Student: The target is the type IV secretion system protein VirB9 from Alphaproteobacteria.

Target sequence: MKILTALFLFAGAALADDRVLTQPYDETAVVQLTGRENYQSAVVFGTDEKIENVAVGDSTGWQVTPNKRASVLFLKPLGPHARTNMTVVTDKRVYSFDLLTAAKASAGIYTLRFSYPAPPPEAKPAQGDFNFAWQKSGAKALFPAEIFSDEKHIYLHWPKDTPLPAILSKSVEGREGPVNTHVDGEMVTVDGPAKTLVLRLGKDVATLTNATIRSEP

Starting minibinder: SEEEERERRERRAAFIMYRLYKMIRMYREIRRAFARQFERAENIEDEEERERNLRQLREQQEELLEQKAREIEEELEENREELEEYAEDEERRR

Predicted starting complex, target first:
């Protein structure tokens, strides 16, 4: 009846160890994390975010410790049947977890990482709204920590002590041109609008593209 | 000049409003995440376990939402004068 569906699930049985996992981030998902008594599991968050809040349903059954940089969360079950939920809020995302304790030692997870798929197309902004639909490609070292725009300006933020790249506009024909910029501490404002900005520093190049401005017919 | 000052206030207000937008968005995302968790907890068969889980979820949601709401209120208060000056600039343009 449904036997053929089960056979398709055996792909990848050649993996040596599935206790180090990477899965796509999905804001609608509740992620199962199976720990092992007396062992730590690590959850590694995106490089572009920091943990701000952690809520654990049963804090007596789980030891939960972020690292100093708030980029990794260490988890350890404190009993053989510990089970609870956990919500992690970063400055960028909300993560929902079910925390479970493995019945067998081999079932515990050592490391869970996430991959971050491109966001879906965003809705048209309302009056007075900012546009956050900027895509980044190229040299990651040049990416601003934040980019958003309105009808008049493109706003960029680089952390303190980050070398600022040159900022250029790019036409549909691929020609790069100058832009007016205003620097105020860590804040950089580009007079706009513009579909595409090019960032250059030495040999490194990055591109920032406004996904809400259509460039194709 | 006075025009340069107004333009500087406008740019700074944009960054403040962006930070507030992010905080409000995260507040809404927390509510949505807990709504999904409440829905899952409703499917727990054991009545006592179900009620315990629902109570824990309500307490967690309240804690996280209160923390985020305080952050929003602090951001508004820290930037109250700057936002008021921007609002006055916008009223004069009308």
């Amino acid at each position: 009846m449904k036997i053929l569906t089960a056979l398709f699930l055996f792909a990848g049985a050649a993996l040596a160890d599935d206790r180090v996992l990477t899965q796509p981030y999905d804001e609608t998902a509740v992620v199962q994390l199976t720990g092992r008594e007396n062992y730590q599991s690590a959850v590694v968050f995106g490089t572009d975010e920091k943990i701000e809040n952690v809520a654990v349903g049963d804090s007596t059954g789980w030891q939960v410790t972020p690292n100093k940089r708030a980029s990794v969360l260490f988890l350890k079950p404190l009993g053989p049947h510990a089970r609870t939920n956990m919500t992690v809020v970063t400055d960028k995302r909300v993560y929902s977890f079910d925390l479970l304790t493995a019945a067998k030692a081999s079932a515990g997870i050592y490391t869970l990482r996430f991959s971050y798929p491109a966001p879906p197309p965003e809705a048209k902004p309302a009056q007075g709204d900012f546009n956050f639909a900027w895509q980044k490609s190229g040299a990651k070292a040049l990416f601003p920590a934040e980019i958003f725009s309105d009808e008049k300006h493109i706003y960029l933020h680089w952390p303190k002590d980050t070398p600022l790249p040159a900022i250029l506009s790019k036409s549909v024909e691929g020609r790069e041109g100058p832009v007016n910029t205003h620097v105020d501490g860590e804040m950089v404002t580009v007079d706009g609008p513009a579909k595409t900005l090019v960032l250059r520093l030495g040999k490194d190049v990055a591109t920032l593209t406004n996904a809400t401005i259509r460039s194709e017919p | 000049s006075e025009e340069e000052e107004r333009e500087r206030r406008e740019r700074r207000a944009a960054f403040i409003m962006y930070r507030l937008y992010k905080m409000i968005r995260m507040y809404r995302e927390i509510r949505r995440a807990f709504a999904r968790q409440f829905e899952r907890a409703e499917n727990i068969e054991d009545e006592e376990e179900r009620e315990r889980n629902l109570r824990q979820l309500r307490e967690q949601q309240e804690e996280l939402l209160e923390q985020k709401a305080r952050e929003i209120e602090e951001e508004l208060e820290e930037n109250r004068e700057e936002l008021e000056e921007y609002a006055e600039d916008e009223e004069r343009r009308r």

Tutor: Every structure and binding outcome discussed here is a computed prediction, not a measurement.

Student: The first trial puts asparagine in place of the binder's Tyr21, which rests on target Phe132, and valine in place of Leu64, which lies against target Asn53, Ala55, Thr87 and Val89. What happens?

Tutor: Predicted binding is essentially unchanged, so the starting design remains the incumbent. Both smaller residues only graze the target. Their predecessors' contacts may be dispensable, or offset by new ones, such as binder Arg11 meeting target Tyr155.

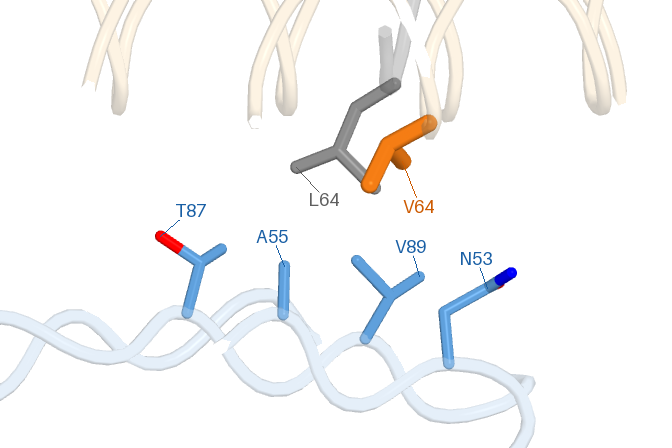
Valine in place of Leu64 near target Asn53, Ala55, Thr87 and Val89, with the old side chain gray, the new one orange and target residues blue. In every panel, a dashed line is a polar contact in that particular model; the text counts only contacts that most of the models share.

Student: What about leucine in place of Phe15 and glutamate in place of Arg40? Phe15 nestles among target Phe148, Tyr155, Leu156 and Met187, while Arg40 touches target Val30 and forms a salt bridge with Asp98.

Tutor: The pair scores below the incumbent. Leucine reaches only Met187, and glutamate keeps Val30 but loses the salt bridge. An underfilled hydrophobic pocket or the charge reversal could each be responsible.

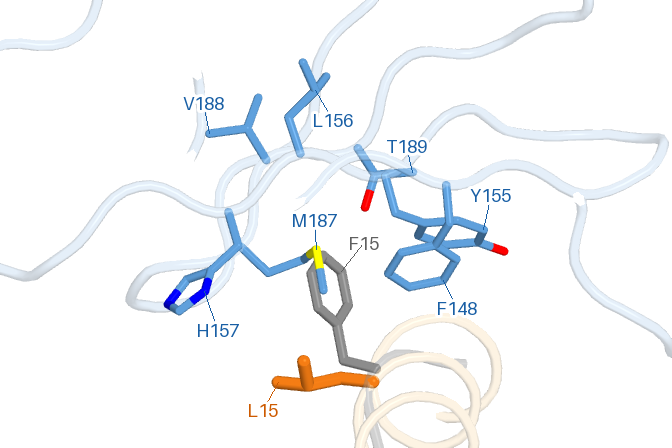
Leucine in place of Phe15, with target Phe148, Tyr155, Leu156 and Met187.

Student: And tryptophan in place of Phe15, in that same pocket, with glutamine in place of Glu71, which sits near the like charge of target Glu52?

Tutor: This comes out ahead in the prediction and becomes the incumbent. Tryptophan keeps phenylalanine's partners and adds target His157, while the neutral glutamine just brushes Glu52. Fuller packing and less repulsion are both plausible reasons, and the trial cannot separate them.

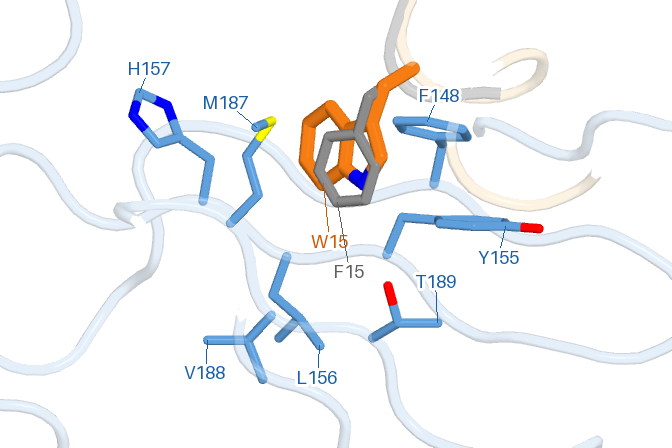
Tryptophan in place of Phe15, with target Phe148, Tyr155, Leu156, His157 and Met187.

Student: Next is arginine in place of Tyr18, which contacts target Phe132, Glu146 and Phe148, and glutamate in place of Met26, which lies along target Asp91, Lys92 and Arg93.

Tutor: Predicted binding is greatly reduced. The binder has no reliable placement, so new contacts cannot be read. Both mutations put charge where an uncharged side chain lay against the target, which may be costly because burying a charge strips away its water.

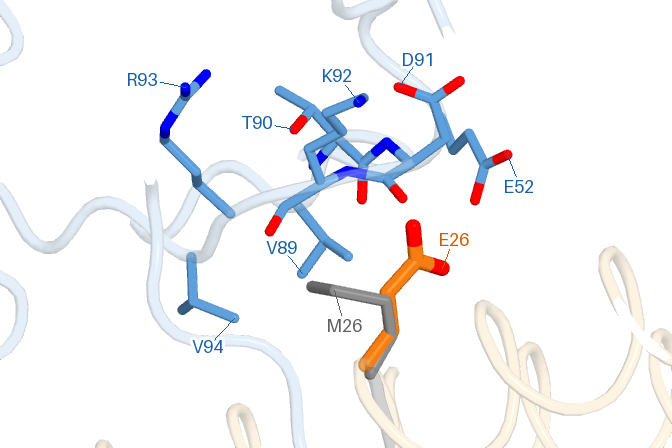
Glutamate in place of Met26, overlaid on the earlier design's pose, with target Asp91, Lys92 and Arg93.

Student: How about methionine in place of Phe34 and leucine in place of Arg36? Phe34 leans on target Thr87; Arg36 touches target Thr28 and hydrogen-bonds to the backbone of Glu27.

Tutor: It scores level with the incumbent, which stays. Methionine hardly reaches Thr87, and leucine keeps Thr28 without the hydrogen bond. Neither the ring nor that bond seems essential, though binder Gln60 may compensate by bonding to Thr87.

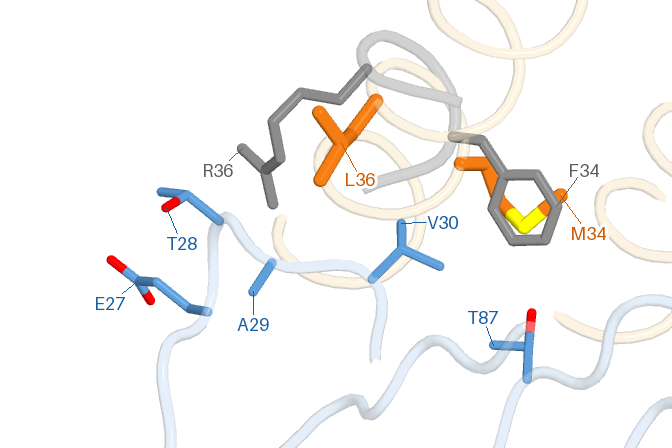
Leucine in place of Arg36 and methionine in place of Phe34, with target Glu27, Thr28 and Thr87.

Student: Then comes glutamine in place of Arg25, which hydrogen-bonds to the backbone of target Lys92, and histidine in place of Leu64, over the target strands carrying Ala55 and Val89.

Tutor: That falls behind in the prediction. Glutamine makes no lasting contact. Histidine keeps leucine's partners, adds target Val54, and hydrogen-bonds to Asn53 and the Thr87 backbone. Those gains perhaps fail to repay the burial of a polar ring or the loss of arginine's bond.

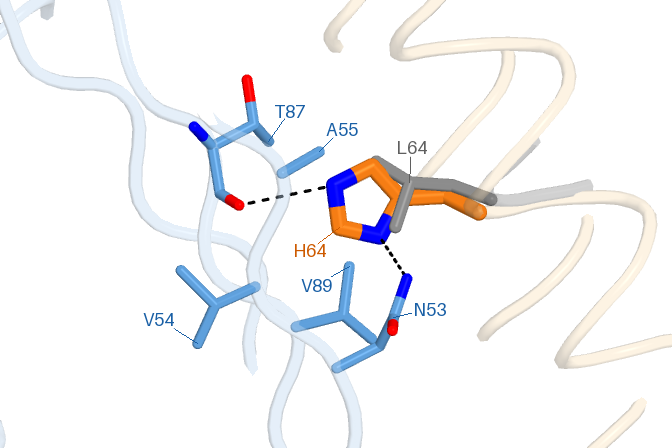
Histidine in place of Leu64, with target Asn53, Val54, Ala55, Thr87 and Val89.

Student: Suppose we take methionine in place of Ala14, which sits against target Phe130 and Tyr155, and alanine in place of Leu57, which skims target Asn85.

Tutor: The prediction hardly moves, and neither is kept. Methionine meets the same two rings, and alanine loses the faint contact. Position 14 apparently has room for a flexible side chain, with no evident reward.

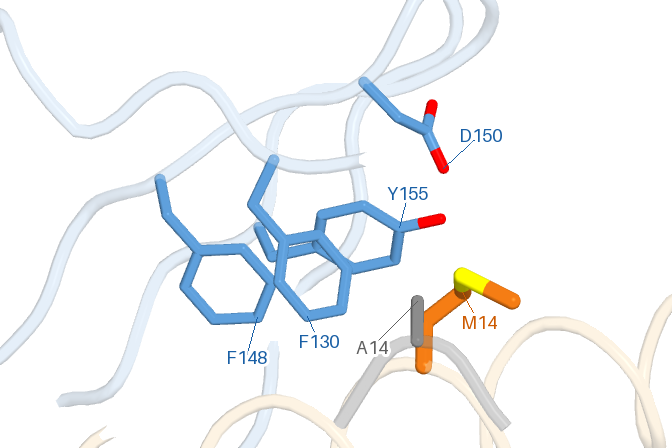
Methionine in place of Ala14, with target Phe130 and Tyr155.

Student: What of aspartate in place of Glu29, near the like charge of target Glu27, and tyrosine in place of Gln37, which hydrogen-bonds to target Ser96?

Tutor: Predicted binding stays about the same, as does the incumbent. Aspartate touches target Val94 but remains near Glu27. Tyrosine lies on target Asn85 and Ser96 and hydrogen-bonds to Thr87 and the backbones of Met86 and Phe97. Binder Arg40 loses target Val30, however, so gains and losses may cancel.

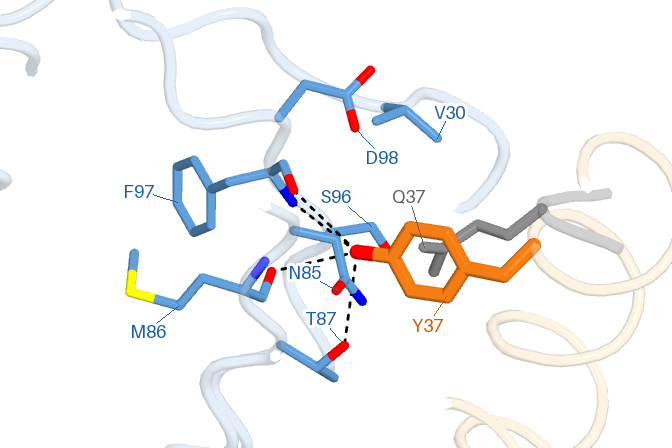
Tyrosine in place of Gln37, with target Asn85, Met86, Thr87, Ser96 and Phe97.

Student: Now valine in place of Ala14, beside target Phe130 and Tyr155, and lysine in place of Tyr18, beside target Phe132, Glu146 and Phe148.

Tutor: This variant scores below the incumbent. Valine keeps alanine's partners, and lysine touches both phenylalanines while forming a salt bridge with Glu146. Both trials with a positive charge at 18 fare worse, suggesting that this patch prefers a ring. But neither isolates it, and valine's branching suits helices poorly.

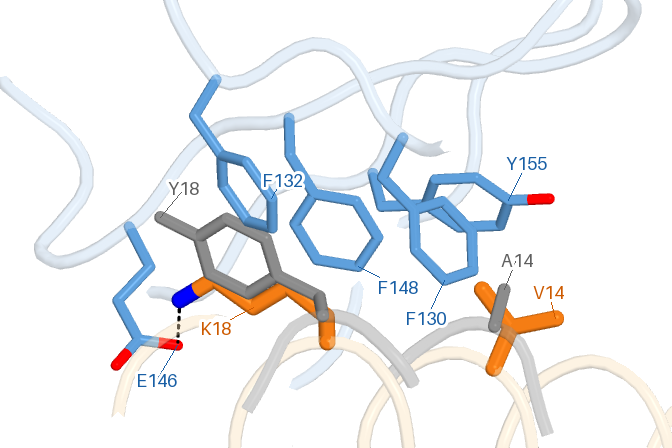
Lysine in place of Tyr18 and valine in place of Ala14, with target Phe130, Phe132, Glu146, Phe148 and Tyr155.

Student: What about glutamine in place of Arg40, which in this incumbent touches target Val30, and alanine in place of the binder's Arg93, near the like charge of target Lys152?

Tutor: Predicted binding is reduced. Glutamine still touches Val30, alanine has no regular partner, and binder Leu64 loses target Val89. Removing a repulsion ought to help, so suspicion falls on Arg40, whose charge may suit the region around target Asp98.

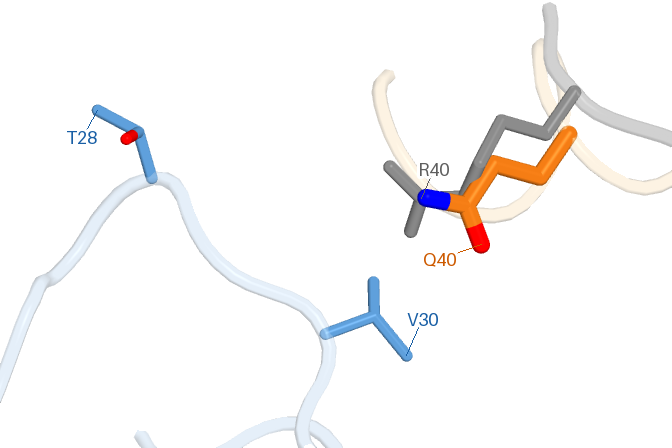
Glutamine in place of Arg40, with target Thr28 and Val30.

Student: And phenylalanine in place of Arg28, which has no stable target contact, with arginine in place of Lys68, which forms a salt bridge with target Glu52?

Tutor: They come out behind in the prediction. Phenylalanine finds no partner either, while arginine keeps the bridge and adds a hydrogen bond to target Asn53. The contacts do not explain the drop.

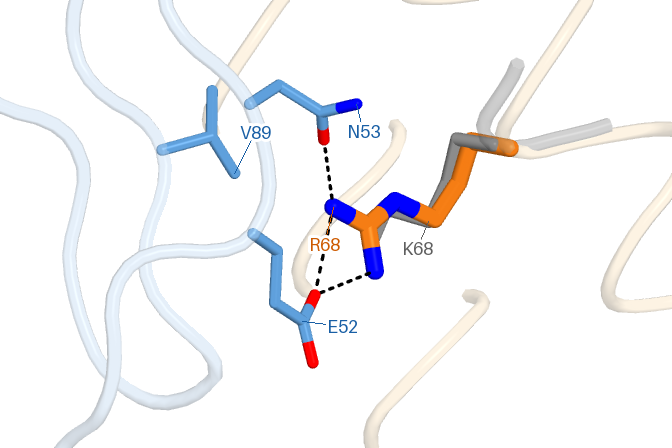
Arginine in place of Lys68, with target Glu52, Asn53 and Val89.

Student: Another trial has lysine in place of Arg11, which lies on target His182 and Thr189, and tryptophan in place of Phe34, on target Thr87.

Tutor: It scores far below the incumbent. Lysine keeps Thr189 but trades His182 for His153 and Tyr155. Tryptophan still meets Thr87, while binder Leu64 loses that residue and Ala55. Arginine's flat end may fit better, or the bulkier ring may crowd the interface, but the size of the drop is not clearly explained.

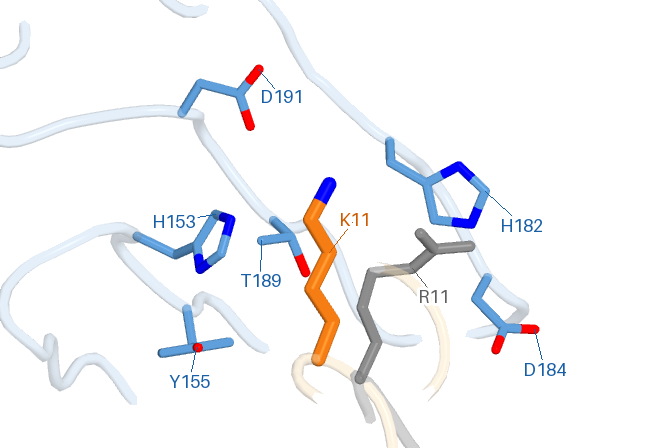
Lysine in place of Arg11, with target His153, Tyr155, His182 and Thr189.

Student: How about aspartate in place of Glu10, which forms a salt bridge with target Lys152, and tryptophan in place of the binder's Arg93, near that same lysine?

Tutor: The prediction shows no real difference, so neither is adopted. The shorter aspartate scarcely reaches Lys152, and tryptophan makes no consistent contact. The bridge may matter little, or its loss may balance the relieved repulsion.

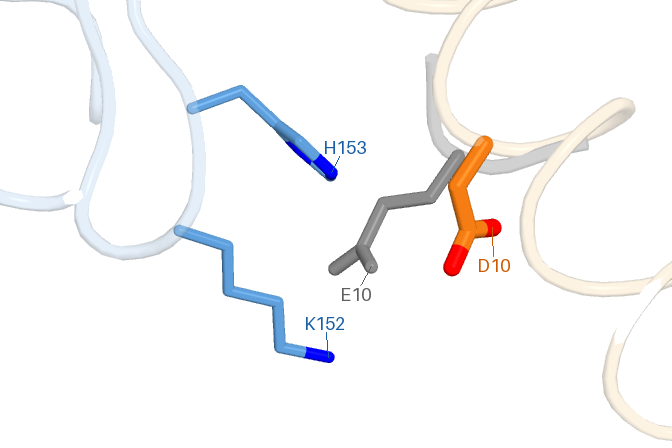
Aspartate in place of Glu10, with target Lys152 and His153.

Student: And alanine in place of that same Glu10, with phenylalanine in place of Ala33, which lightly touches target Val94 and Ser96?

Tutor: Predicted binding is reduced. Alanine loses Lys152. Phenylalanine presses against target Thr87, Val94 and Ser96, but binder Phe34, Arg36 and Arg40 all lose packing contacts. The ring may wedge its neighbours away, although the missing charge at 10 could contribute.

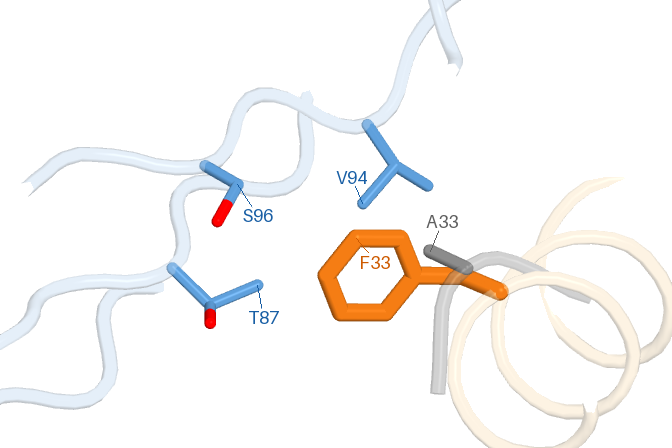
Phenylalanine in place of Ala33, with target Thr87, Val94 and Ser96.

Student: What follows from histidine in place of Lys22, which forms a salt bridge with target Glu146, and histidine in place of Gln71, which brushes target Glu52?

Tutor: The result ties with the incumbent, which is retained. His22 hydrogen-bonds to the backbone of target Asp91 instead, and His71 has no firm contact. That salt bridge appears replaceable.

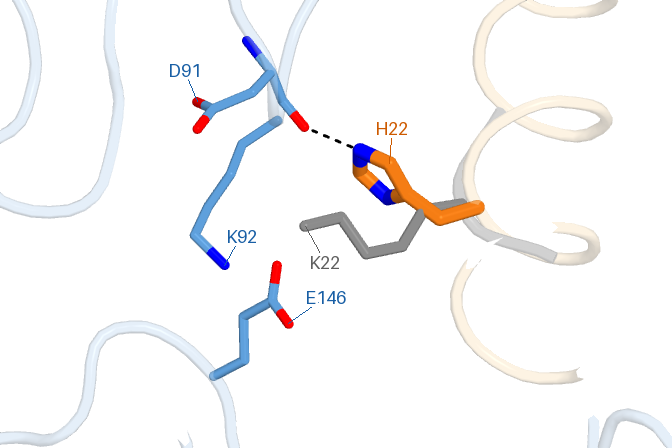
Histidine in place of Lys22, with target Asp91, Lys92 and Glu146.

Student: Next, arginine in place of Gln37, which hydrogen-bonds to target Ser96, and phenylalanine in place of Glu63, which grazes target Ala55.

Tutor: Predicted binding is improved, and both mutations join the incumbent. Arginine lies against target Val30 and Ser96 and forms a salt bridge with Asp98, while phenylalanine only skims Val54 and Ala55. The bridge is the likelier cause, since the trial with uncharged tyrosine at 37 brings no gain, but Phe63 may share the credit.

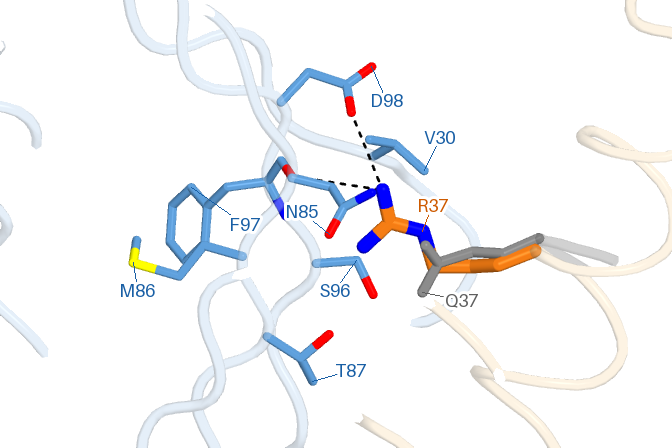
Arginine in place of Gln37, with target Val30, Ser96 and Asp98.

Student: What about glycine in place of Ala35 and glutamine in place of Asn43? Neither original residue holds a contact with the target.

Tutor: Predicted binding is effectively unchanged, and neither is carried forward. The replacements also stay clear of the target, which probably explains it.

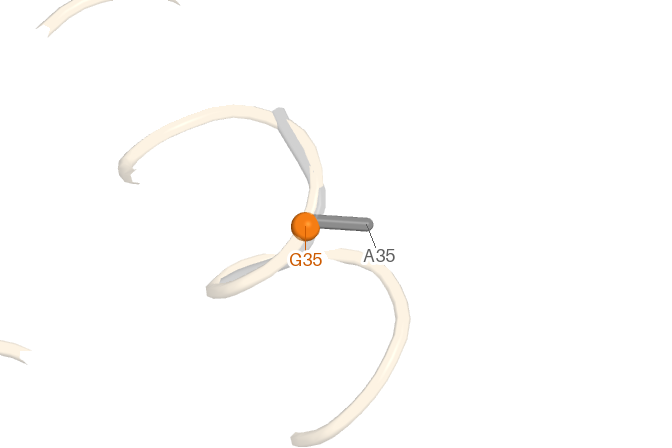
Glycine in place of Ala35, with no target residue near enough to show.

Student: Which design is best overall?

Tutor: The one with Trp15, Arg37, Phe63 and Gln71. It scores above the starting design, and its interface is confidently predicted.

Final sequence: SEEEERERRERRAAWIMYRLYKMIRMYREIRRAFARRFERAENIEDEEERERNLRQLREQQEFLLEQKARQIEEELEENREELEEYAEDEERRR

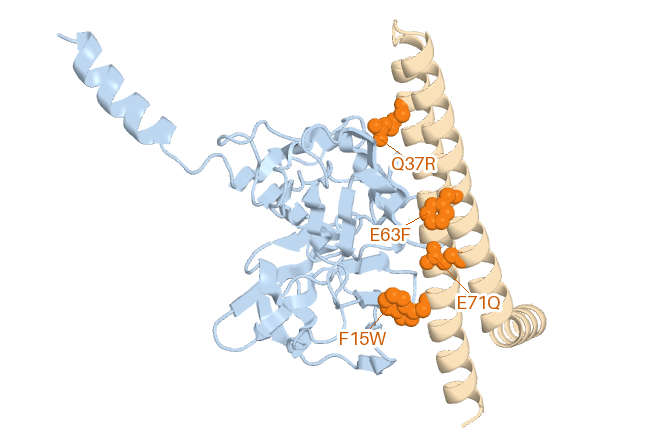
The whole final complex, with the target pale blue, the binder pale orange and side chains that differ from the start as orange spheres.

Student: So what does this target want from a binder?

Tutor: Mutations come in pairs, so each assignment is an inference. On the binder's first helix, the predictions favor a large aromatic at 15, filling the pocket around target Phe148, Tyr155 and Met187, and tyrosine at 18 against target Phe132 and Phe148. They favor keeping Arg11 by target His182, Met26 along the target's Asp91 loop, and arginines at 37 and 40 near target Val30 and Asp98. On the second helix, they favor a hydrophobic residue at 64 over target Ala55 and Val89, and a neutral one at 71, with Lys68 pairing with target Glu52.

The predictions lean against shrinking residue 15, putting charge at 18 or 26, removing the charge at 40, and adding bulk at 33 or 34. Extra hydrogen bonds and packing do not by themselves improve predicted binding, particularly when neighbouring residues lose their own contacts.